# Side-chain choices in a minibinder against phosphohistidine phosphatase

The starting design was an 89-residue minibinder that laid a five-stranded sheet and an acidic loop against its target, phosphohistidine phosphatase. All structures and binding outcomes here were computed, and only experiments could confirm them.

Target sequence: MKRLILVRHGKSSWNNNLPDHKRPLKKRAYNDAKIVINAFKHFYESGASFRTSYAVRAHETAKLFKEALNVPEQDFKVLEELYTFNQNDLLSVIKSSSDKIGKLIVFGHNPAMTILVNSLGDKKIENLPTTGLCVIDFEEDSWEDLRNGKTILTLFPKNLR

Starting binder: MTKKELLIKKAKEAMEELKEKYGKEAESISLELKLGNYVAFIEIRNGEISEPIYGFDEPDDDDETKNEILANVYIKYKNGKRESWVRKL

Here is the predicted structure of the unmutated complex.
Amino acid sequence: MKRLILVRHGKSSWNNNLPDHKRPLKKRAYNDAKIVINAFKHFYESGASFRTSYAVRAHETAKLFKEALNVPEQDFKVLEELYTFNQNDLLSVIKSSSDKIGKLIVFGHNPAMTILVNSLGDKKIENLPTTGLCVIDFEEDSWEDLRNGKTILTLFPKNLR
Amino acid sequence: MTKKELLIKKAKEAMEELKEKYGKEAESISLELKLGNYVAFIEIRNGEISEPIYGFDEPDDDDETKNEILANVYIKYKNGKRESWVRKL
């Protein structure tokens, strides 16, 4: 069995005249992360492997989760390949994960995130919002073989405020 | 013209321009357009243009782009180099 947790980065500013990968989080993103993390703590079991896009907005979102959930440094990695907007790229990174990992949490970008929630899980969403979180469980024992997962949790900031 | 129709039209036009300028050397070109809380995404990968994806994000009280279209351009080159920039349309 494998557990996949997909998190879209927090709300970010476009008005900074910066390269995309350097766009910073807005103030709202920190409040939304607090709300989502507080709800997620009741579900979260330790031992998840954290993987994040290196874009500032994703990396900073992932660090907020890491600190609040006391994730060891050895379980937290920044992956260049997660800086992608394409669902096939994102899925390829997920499927290449070590099978020793039972629980994987990924911080990344739309539209890839929304598309994967809909293609991998059994519940359709219109959009994975910024700081939105989705948990999908799979019966497969290998990340390479993932198919037809079950969506067991969604945490969207709007629904928690 | 609706905001959806406008964004999709602008996305296609901008992507054709980017394909002309960068298409030979790019592995992929990704383009995200934003007008307020409305978004459109289009991508070229290995010479093939995707269908545009239209979406809607939660409104933001301090939205920076209420009446302007901003485009985020992201290029991954065949040599591994990456570039990105934001422009007003």

On one side of the sheet, binder Glu32, Lys34, Leu70 and Asn72 gathered around target Trp14, while binder Ser84 met target Asp20. Binder Phe41, Ile53 and Tyr74 covered a patch formed by target Tyr83, Phe85 and Pro111. The loop between the third and fourth strands formed salt bridges with target Arg8, Lys26, Arg28 and Arg161. This design served as the first lead, and every substitution below was made in the binder.

## The acidic loop and the neighboring strands

With arginine in place of Lys34 and asparagine in place of Asp57, computed binding went down. Arg34 still rested on target Trp14, but exchanged one positive neighbor on the target, Lys11, for another, Arg8. Asn57 replaced the salt bridge to Arg8 with a hydrogen bond and lost its bond to target Asn127. Both substitutions plausibly worsened the charge balance near Arg8, though their shares could not be separated.

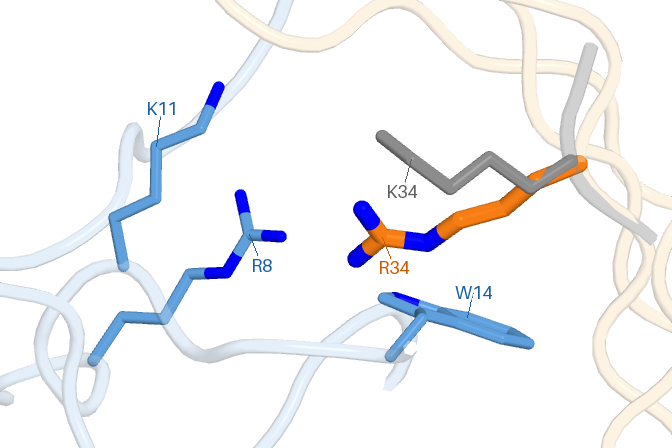
Arginine (orange) in place of Lys34 (gray), with target Arg8, Lys11 and Trp14 in blue. The close-ups each come from a single predicted structure, whose polar contacts are dashed; the text goes by what most predictions agree on, which may be fewer bonds.

Tryptophan in place of Glu58, together with tyrosine in place of Leu70, was predicted to weaken binding greatly. Glu58 had paired with target Arg28 and Arg161 and made a backbone hydrogen bond to target Lys11. The tryptophan lay against target Pro129, Phe156 and Lys158 instead, while Tyr70 stayed on target Trp14. Losing an acid between arginines was a likely cost, even though binder Asp60 picked up Arg28.

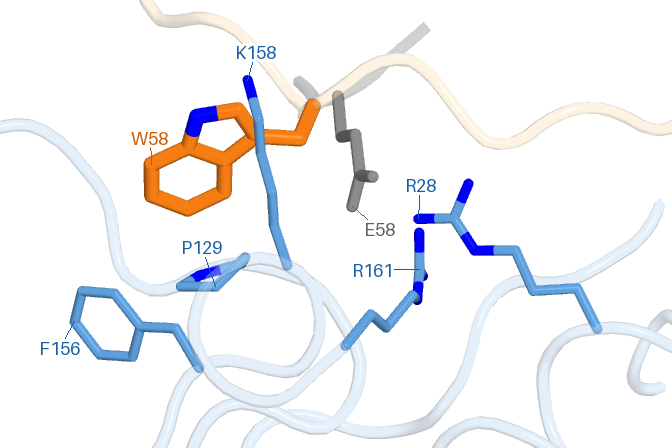
Tryptophan in place of Glu58, among target Arg28, Pro129, Phe156, Lys158 and Arg161.

Glutamine in place of Arg45 and phenylalanine in place of Tyr74 sent computed binding sharply down. Position 45 traded its salt bridge with target Asp89 for hydrogen bonds to target Asn86 and Asn88. Phe74, lacking only the hydroxyl, kept touching target Tyr83 and Phe85, but binder Phe41 came off Phe85. Disturbed aromatic packing may have contributed, although neither substitution was tested alone.

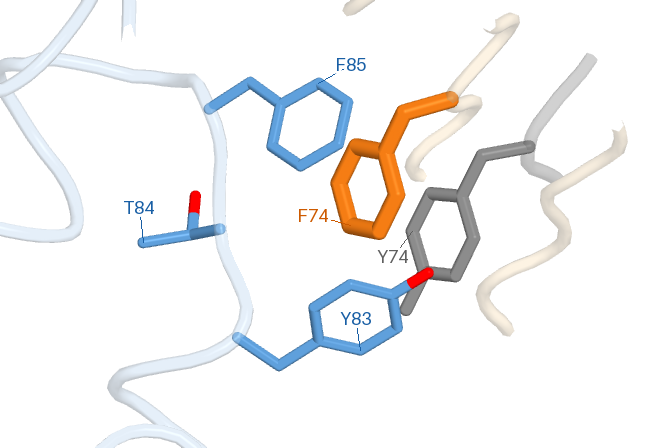
Phenylalanine in place of Tyr74, beside target Tyr83, Thr84 and Phe85.

A variant with only valine in place of Ser84 showed a large fall in computed binding. This fifth-strand serine had hydrogen-bonded to the backbone of target Asp20. Valine touched target Asp20 and Tyr83 but had no polar group to offer. Binder Phe41, Ile53 and Tyr74 also lost their respective contacts with target Phe85, Pro111 and Tyr83, suggesting that a polar anchor here helped seat the whole sheet.

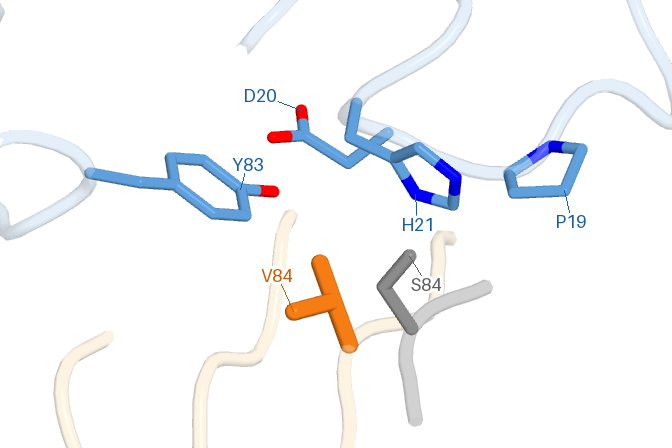
Valine in place of Ser84, near target Pro19, Asp20, His21 and Tyr83.

Histidine in place of Asp60, combined with lysine in place of Arg82, was predicted to weaken binding. Asp60 had lain against target Lys11 and paired with target Lys26, whereas the mostly neutral histidine leaned on target Arg28. Arg82 had only grazed target Glu80, and lysine found no lasting partner. The missing salt bridge was a plausible cause, though binder Phe41 again left target Phe85.

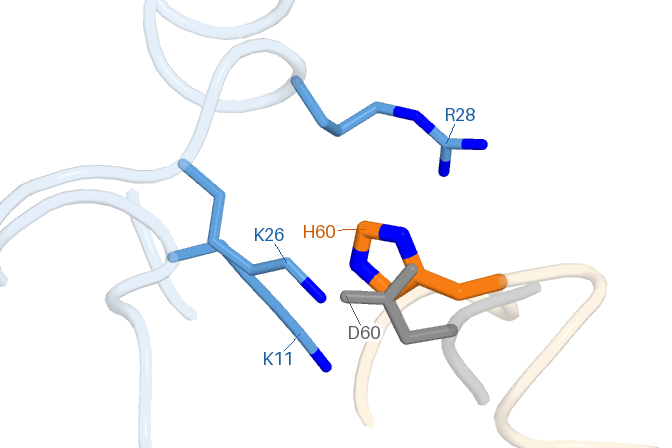
Histidine in place of Asp60, with target Lys11, Lys26 and Arg28.

## Around target Trp14

Aspartate in place of Glu64 and histidine in place of Leu70 lowered computed binding. From the loop, Glu64 had touched target Asn15 and hydrogen-bonded to target Ser13 and the Trp14 backbone. Aspartate, with the same charge but one carbon fewer, held none of these contacts. His70 remained on Trp14, so shorter reach was a reasonable explanation, without ruling out the histidine.

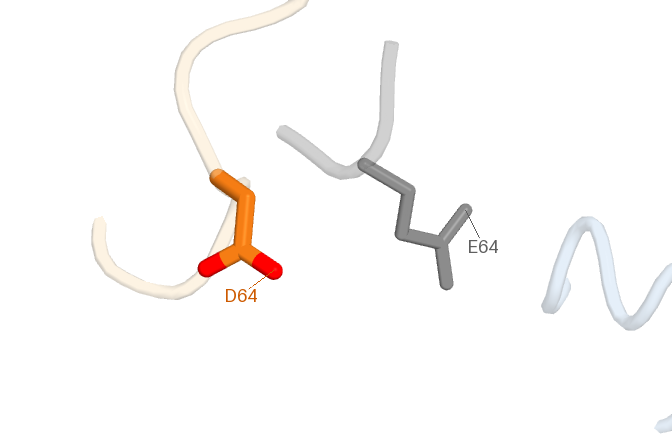
Aspartate in place of Glu64, with the old binder overlaid on the new pose and no target residue near enough to draw.

Asparagine in place of Lys34, on its own, was predicted to weaken binding. The first-strand residue still touched target Trp14 and no longer put a positive charge near target Lys11, which might have been expected to help. The contacts did not explain the loss, although lysine's long hydrocarbon stem may have covered the indole ring better.

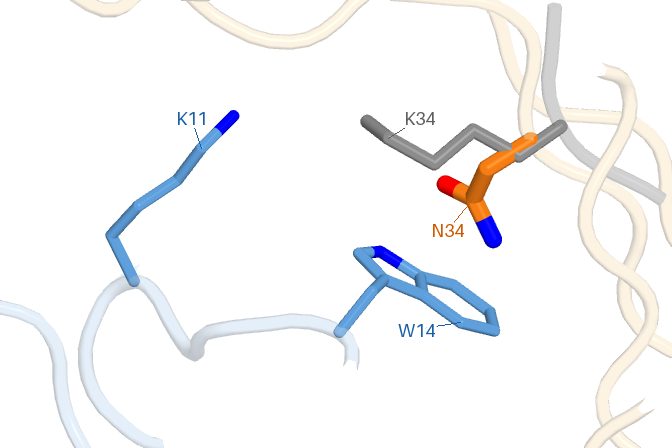
Asparagine in place of Lys34, next to target Lys11 and Trp14.

Valine in place of Leu70 left computed binding about level. The smaller hydrophobic side chain still reached target Trp14 from the fourth strand, so leucine's extra carbon appeared dispensable. The starting design remained the current lead.

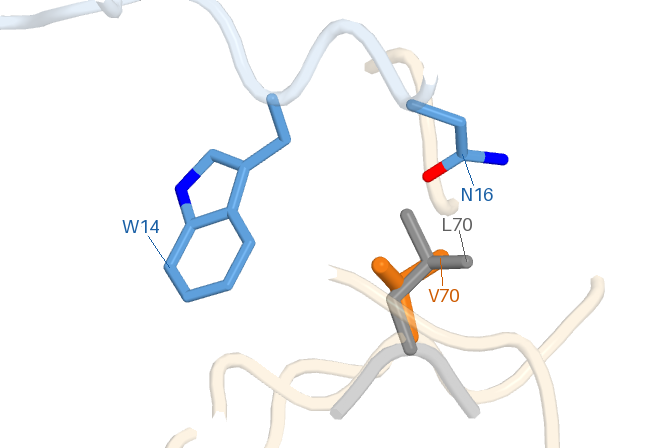
Valine in place of Leu70, beside target Trp14 and Asn16.

## Across the face of the sheet

With tryptophan in place of Gly55, computed binding went up. Glycine had made no lasting target contact from this third-strand position, whereas the indole lay against target Asn110, Pro111 and Asn127. Aromatic rings pack well on proline, and this one apparently filled free space without displacing other contacts. The variant became the current lead.

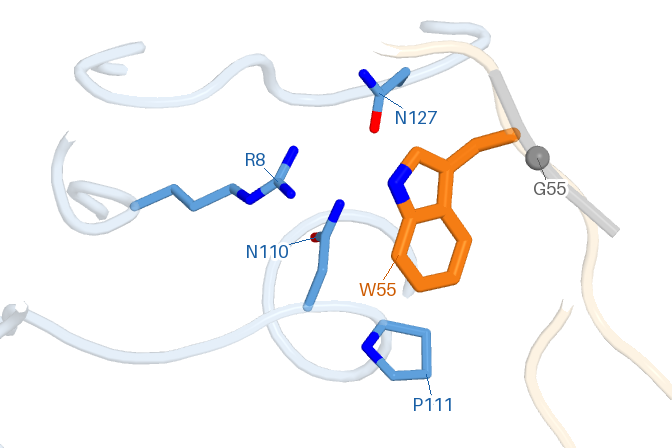
Tryptophan in place of Gly55, with target Arg8, Asn110, Pro111 and Asn127.

On that background, leucine in place of both Arg45 and Tyr74 made little difference to computed binding. Leu45 lost the salt bridge to target Asp89 and only brushed target Asn86, while Leu74 kept target Phe85 but released Tyr83. Binder Glu58 also lost its pairing with target Arg28. The leucines were not kept, but they suggested that neither the Asp89 bridge nor the tyrosine hydroxyl was essential, at least with binder Trp55 present.

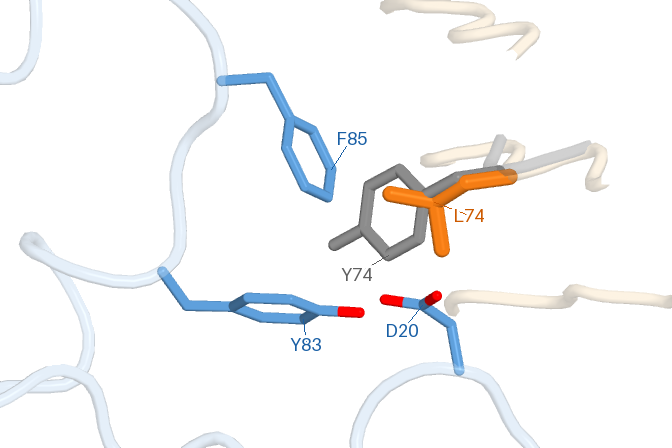
Leucine in place of Tyr74, near target Asp20, Tyr83 and Phe85.

A variant carrying tryptophan in place of Asn72 and asparagine in place of Arg82 was predicted to weaken binding. Trp72 preserved the contacts with target Trp14 and Asp20, including a hydrogen bond to the latter, and added target Phe85. Asn82 gave up faint contacts with target Tyr54, Glu80 and Tyr83. These changes offered no clear explanation, though the bulky ring may have crowded its site.

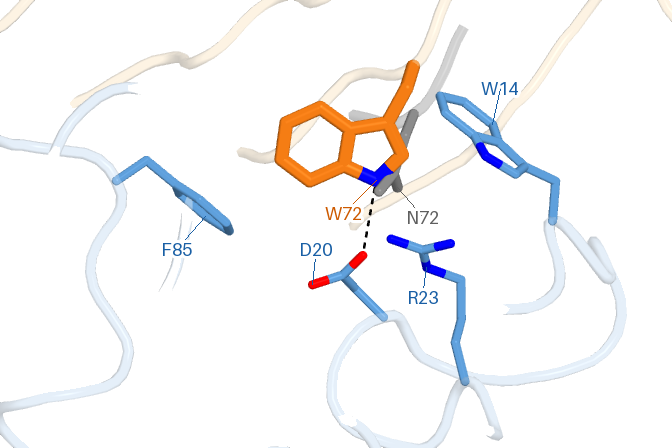
Tryptophan in place of Asn72, among target Trp14, Asp20, Arg23 and Phe85.

With arginine in place of both Glu32 and Leu70, computed binding hardly moved. Both original side chains had rested on target Trp14. Arg32 instead paired with target Asp20 and touched Phe85, but approached the target's positive Arg23 and Arg57. Arg70 hydrogen-bonded to the Trp14 backbone, and binder Glu58 lost its bridge to target Arg28. Gains and penalties may have cancelled, and the current lead stood.

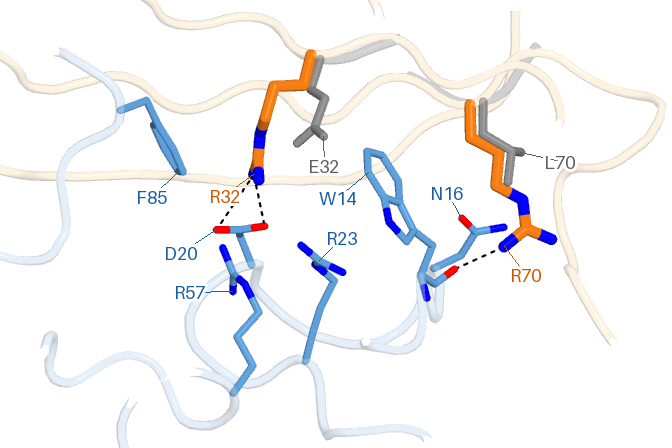
Arginine in place of Glu32 and Leu70, with target Trp14, Asn16, Asp20, Arg23, Arg57 and Phe85.

Isoleucine in place of Phe41 drove computed binding steeply down. Either residue touched target Phe85 and Pro111 from the second strand, but a branched aliphatic chain probably could not match the fit of a flat ring. The effects also spread: binder Phe56 lost its backbone hydrogen bond to target Asn127, and binder Glu32 came close to the like charge of target Asp20.

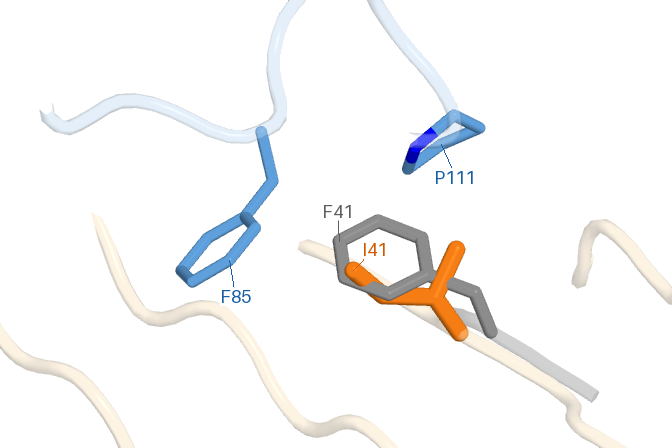
Isoleucine in place of Phe41, against target Phe85 and Pro111.

## From the loop to the strands near target Asp20

Tyrosine in place of both Lys34 and Glu58 was predicted to weaken binding. Tyr34 stayed on target Trp14, but binder Glu32 and Leu70 lost touch with it. Tyr58 retained contact with target Lys158 while forfeiting the bridges to target Arg28 and Arg161 and the backbone bond to Lys11. This again suggested that position 58 suited an acid, although it was never changed alone.

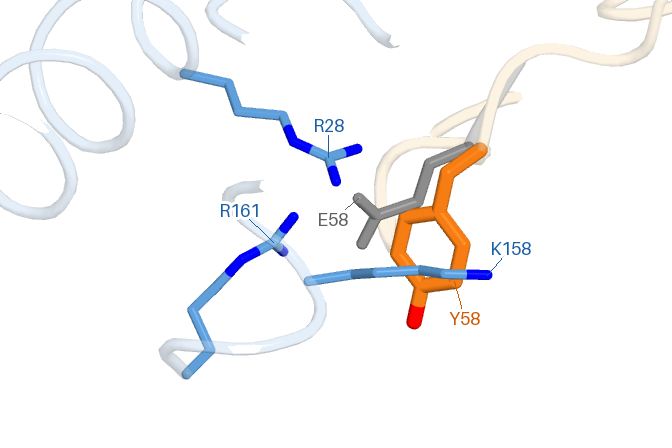
Tyrosine in place of Glu58, beside target Arg28, Lys158 and Arg161.

Lysine in place of Phe56, along with aspartate in place of Ser84, was predicted to strengthen binding. Position 56 kept its backbone bond to target Asn127. Asp84 held the target's Asp20 backbone as serine had, and added hydrogen bonds to target Tyr83 and to the backbone and side chain of His21. That network plausibly outweighed repulsion from Asp20, though Lys56 may have contributed. Nearby, binder Arg82 bonded to the backbone of target Glu80, and binder Val86 settled on target Trp14 and Asp20. Both substitutions joined Trp55 in the current lead.

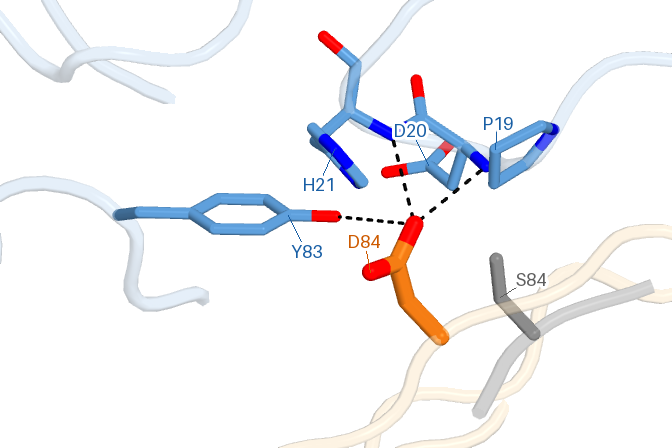
Aspartate in place of Ser84, with target Pro19, Asp20, His21 and Tyr83.

Threonine in place of Trp55 and tryptophan in place of Tyr74 brought computed binding down. Thr55 left target Asn110 and Pro111 and scarcely reached Asn127, which also lost its bond to the binder's Lys56 backbone. Trp74 still lay on target Tyr83 and Phe85, but lacked the bond that tyrosine made to the Tyr83 backbone in the current lead. Given the earlier gain from Trp55 alone, its removal probably accounted for some of the decline.

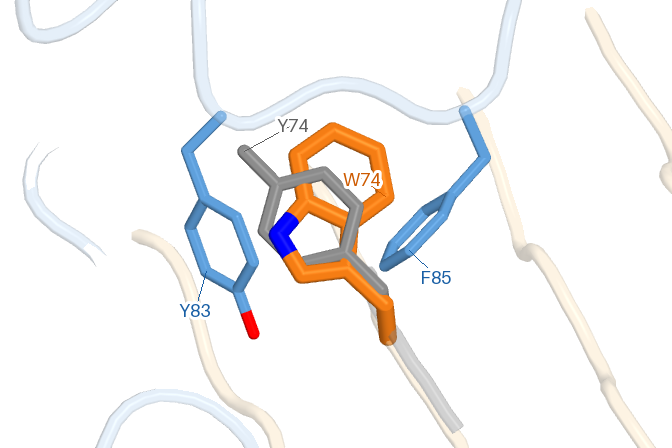
Tryptophan in place of Tyr74, next to target Tyr83 and Phe85.

For a variant with aspartate in place of Thr65 and threonine in place of Val86, computed binding was essentially unchanged. Both positions lost contact with target Trp14. Thr86, similar in shape to valine, stayed on target Asp20 and added a hydrogen bond to the backbone of target Leu18, perhaps offsetting the lost packing. Neither substitution was carried forward.

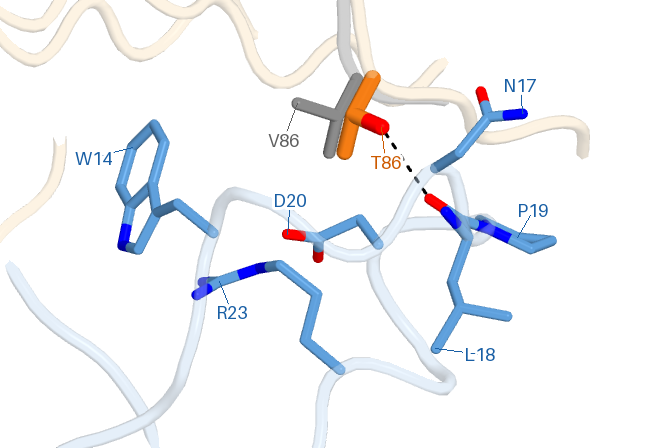
Threonine in place of Val86, near target Trp14, Leu18 and Asp20.

Phenylalanine in place of Ile44 and alanine in place of Asn72 raised computed binding. Position 44 had no lasting target contact before or after, so any effect was presumably indirect. Ala72 gave up the hydrogen bond to target Asp20 but still touched it and Trp14. Elsewhere, binder Ser30 reached target Phe85, binder Glu58 and Glu64 gained hydrogen bonds to target Lys11 and Asn15 respectively, and binder Lys34 no longer sat near Lys11. A smaller residue at 72 may have let the sheet settle better, but the pair was not separated. Both were kept.

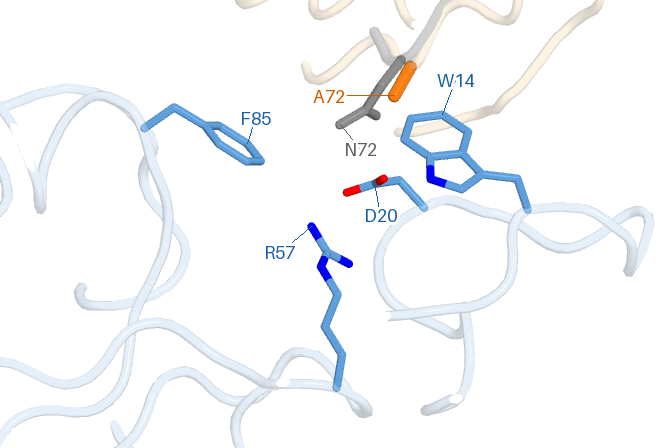
Alanine in place of Asn72, among target Trp14, Asp20, Arg57 and Phe85.

## The interface as a whole

That variant was the best overall, with predicted binding far stronger than the starting design's. It carried Phe44, Trp55, Lys56, Ala72 and Asp84, and its interface was modelled with confidence.

Final binder: MTKKELLIKKAKEAMEELKEKYGKEAESISLELKLGNYVAFIEFRNGEISEPIYWKDEPDDDDETKNEILAAVYIKYKNGKREDWVRKL

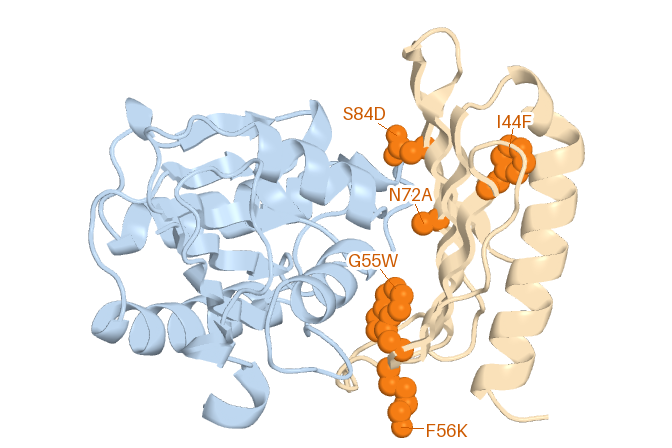
The final complex, with the target pale blue, the binder pale orange and side chains that differ from the start as orange spheres.

The predictions favored aromatic cover for target Phe85, Asn110 and Pro111, supplied by binder Phe41 and Trp55, each supported by a single substitution. Near target Asp20 and His21, they favored a small hydrogen-bonding residue at binder position 84, with aspartate in the best design. Beside target Trp14, lysine fared best at binder position 34.

On the less direct evidence of paired substitutions, they also favored a small residue at binder position 72, acids at 57, 58 and 60 facing the target's arginines and lysines, and glutamate's reach at 64. Binder positions 32, 65, 70 and 86 tolerated some change, while results at 45 and 74 depended on the combination.

The choices to avoid, as modelled, were isoleucine at binder position 41, valine at 84, a small residue at 55, a bulky ring at 72, and neutral replacements for the loop's acids.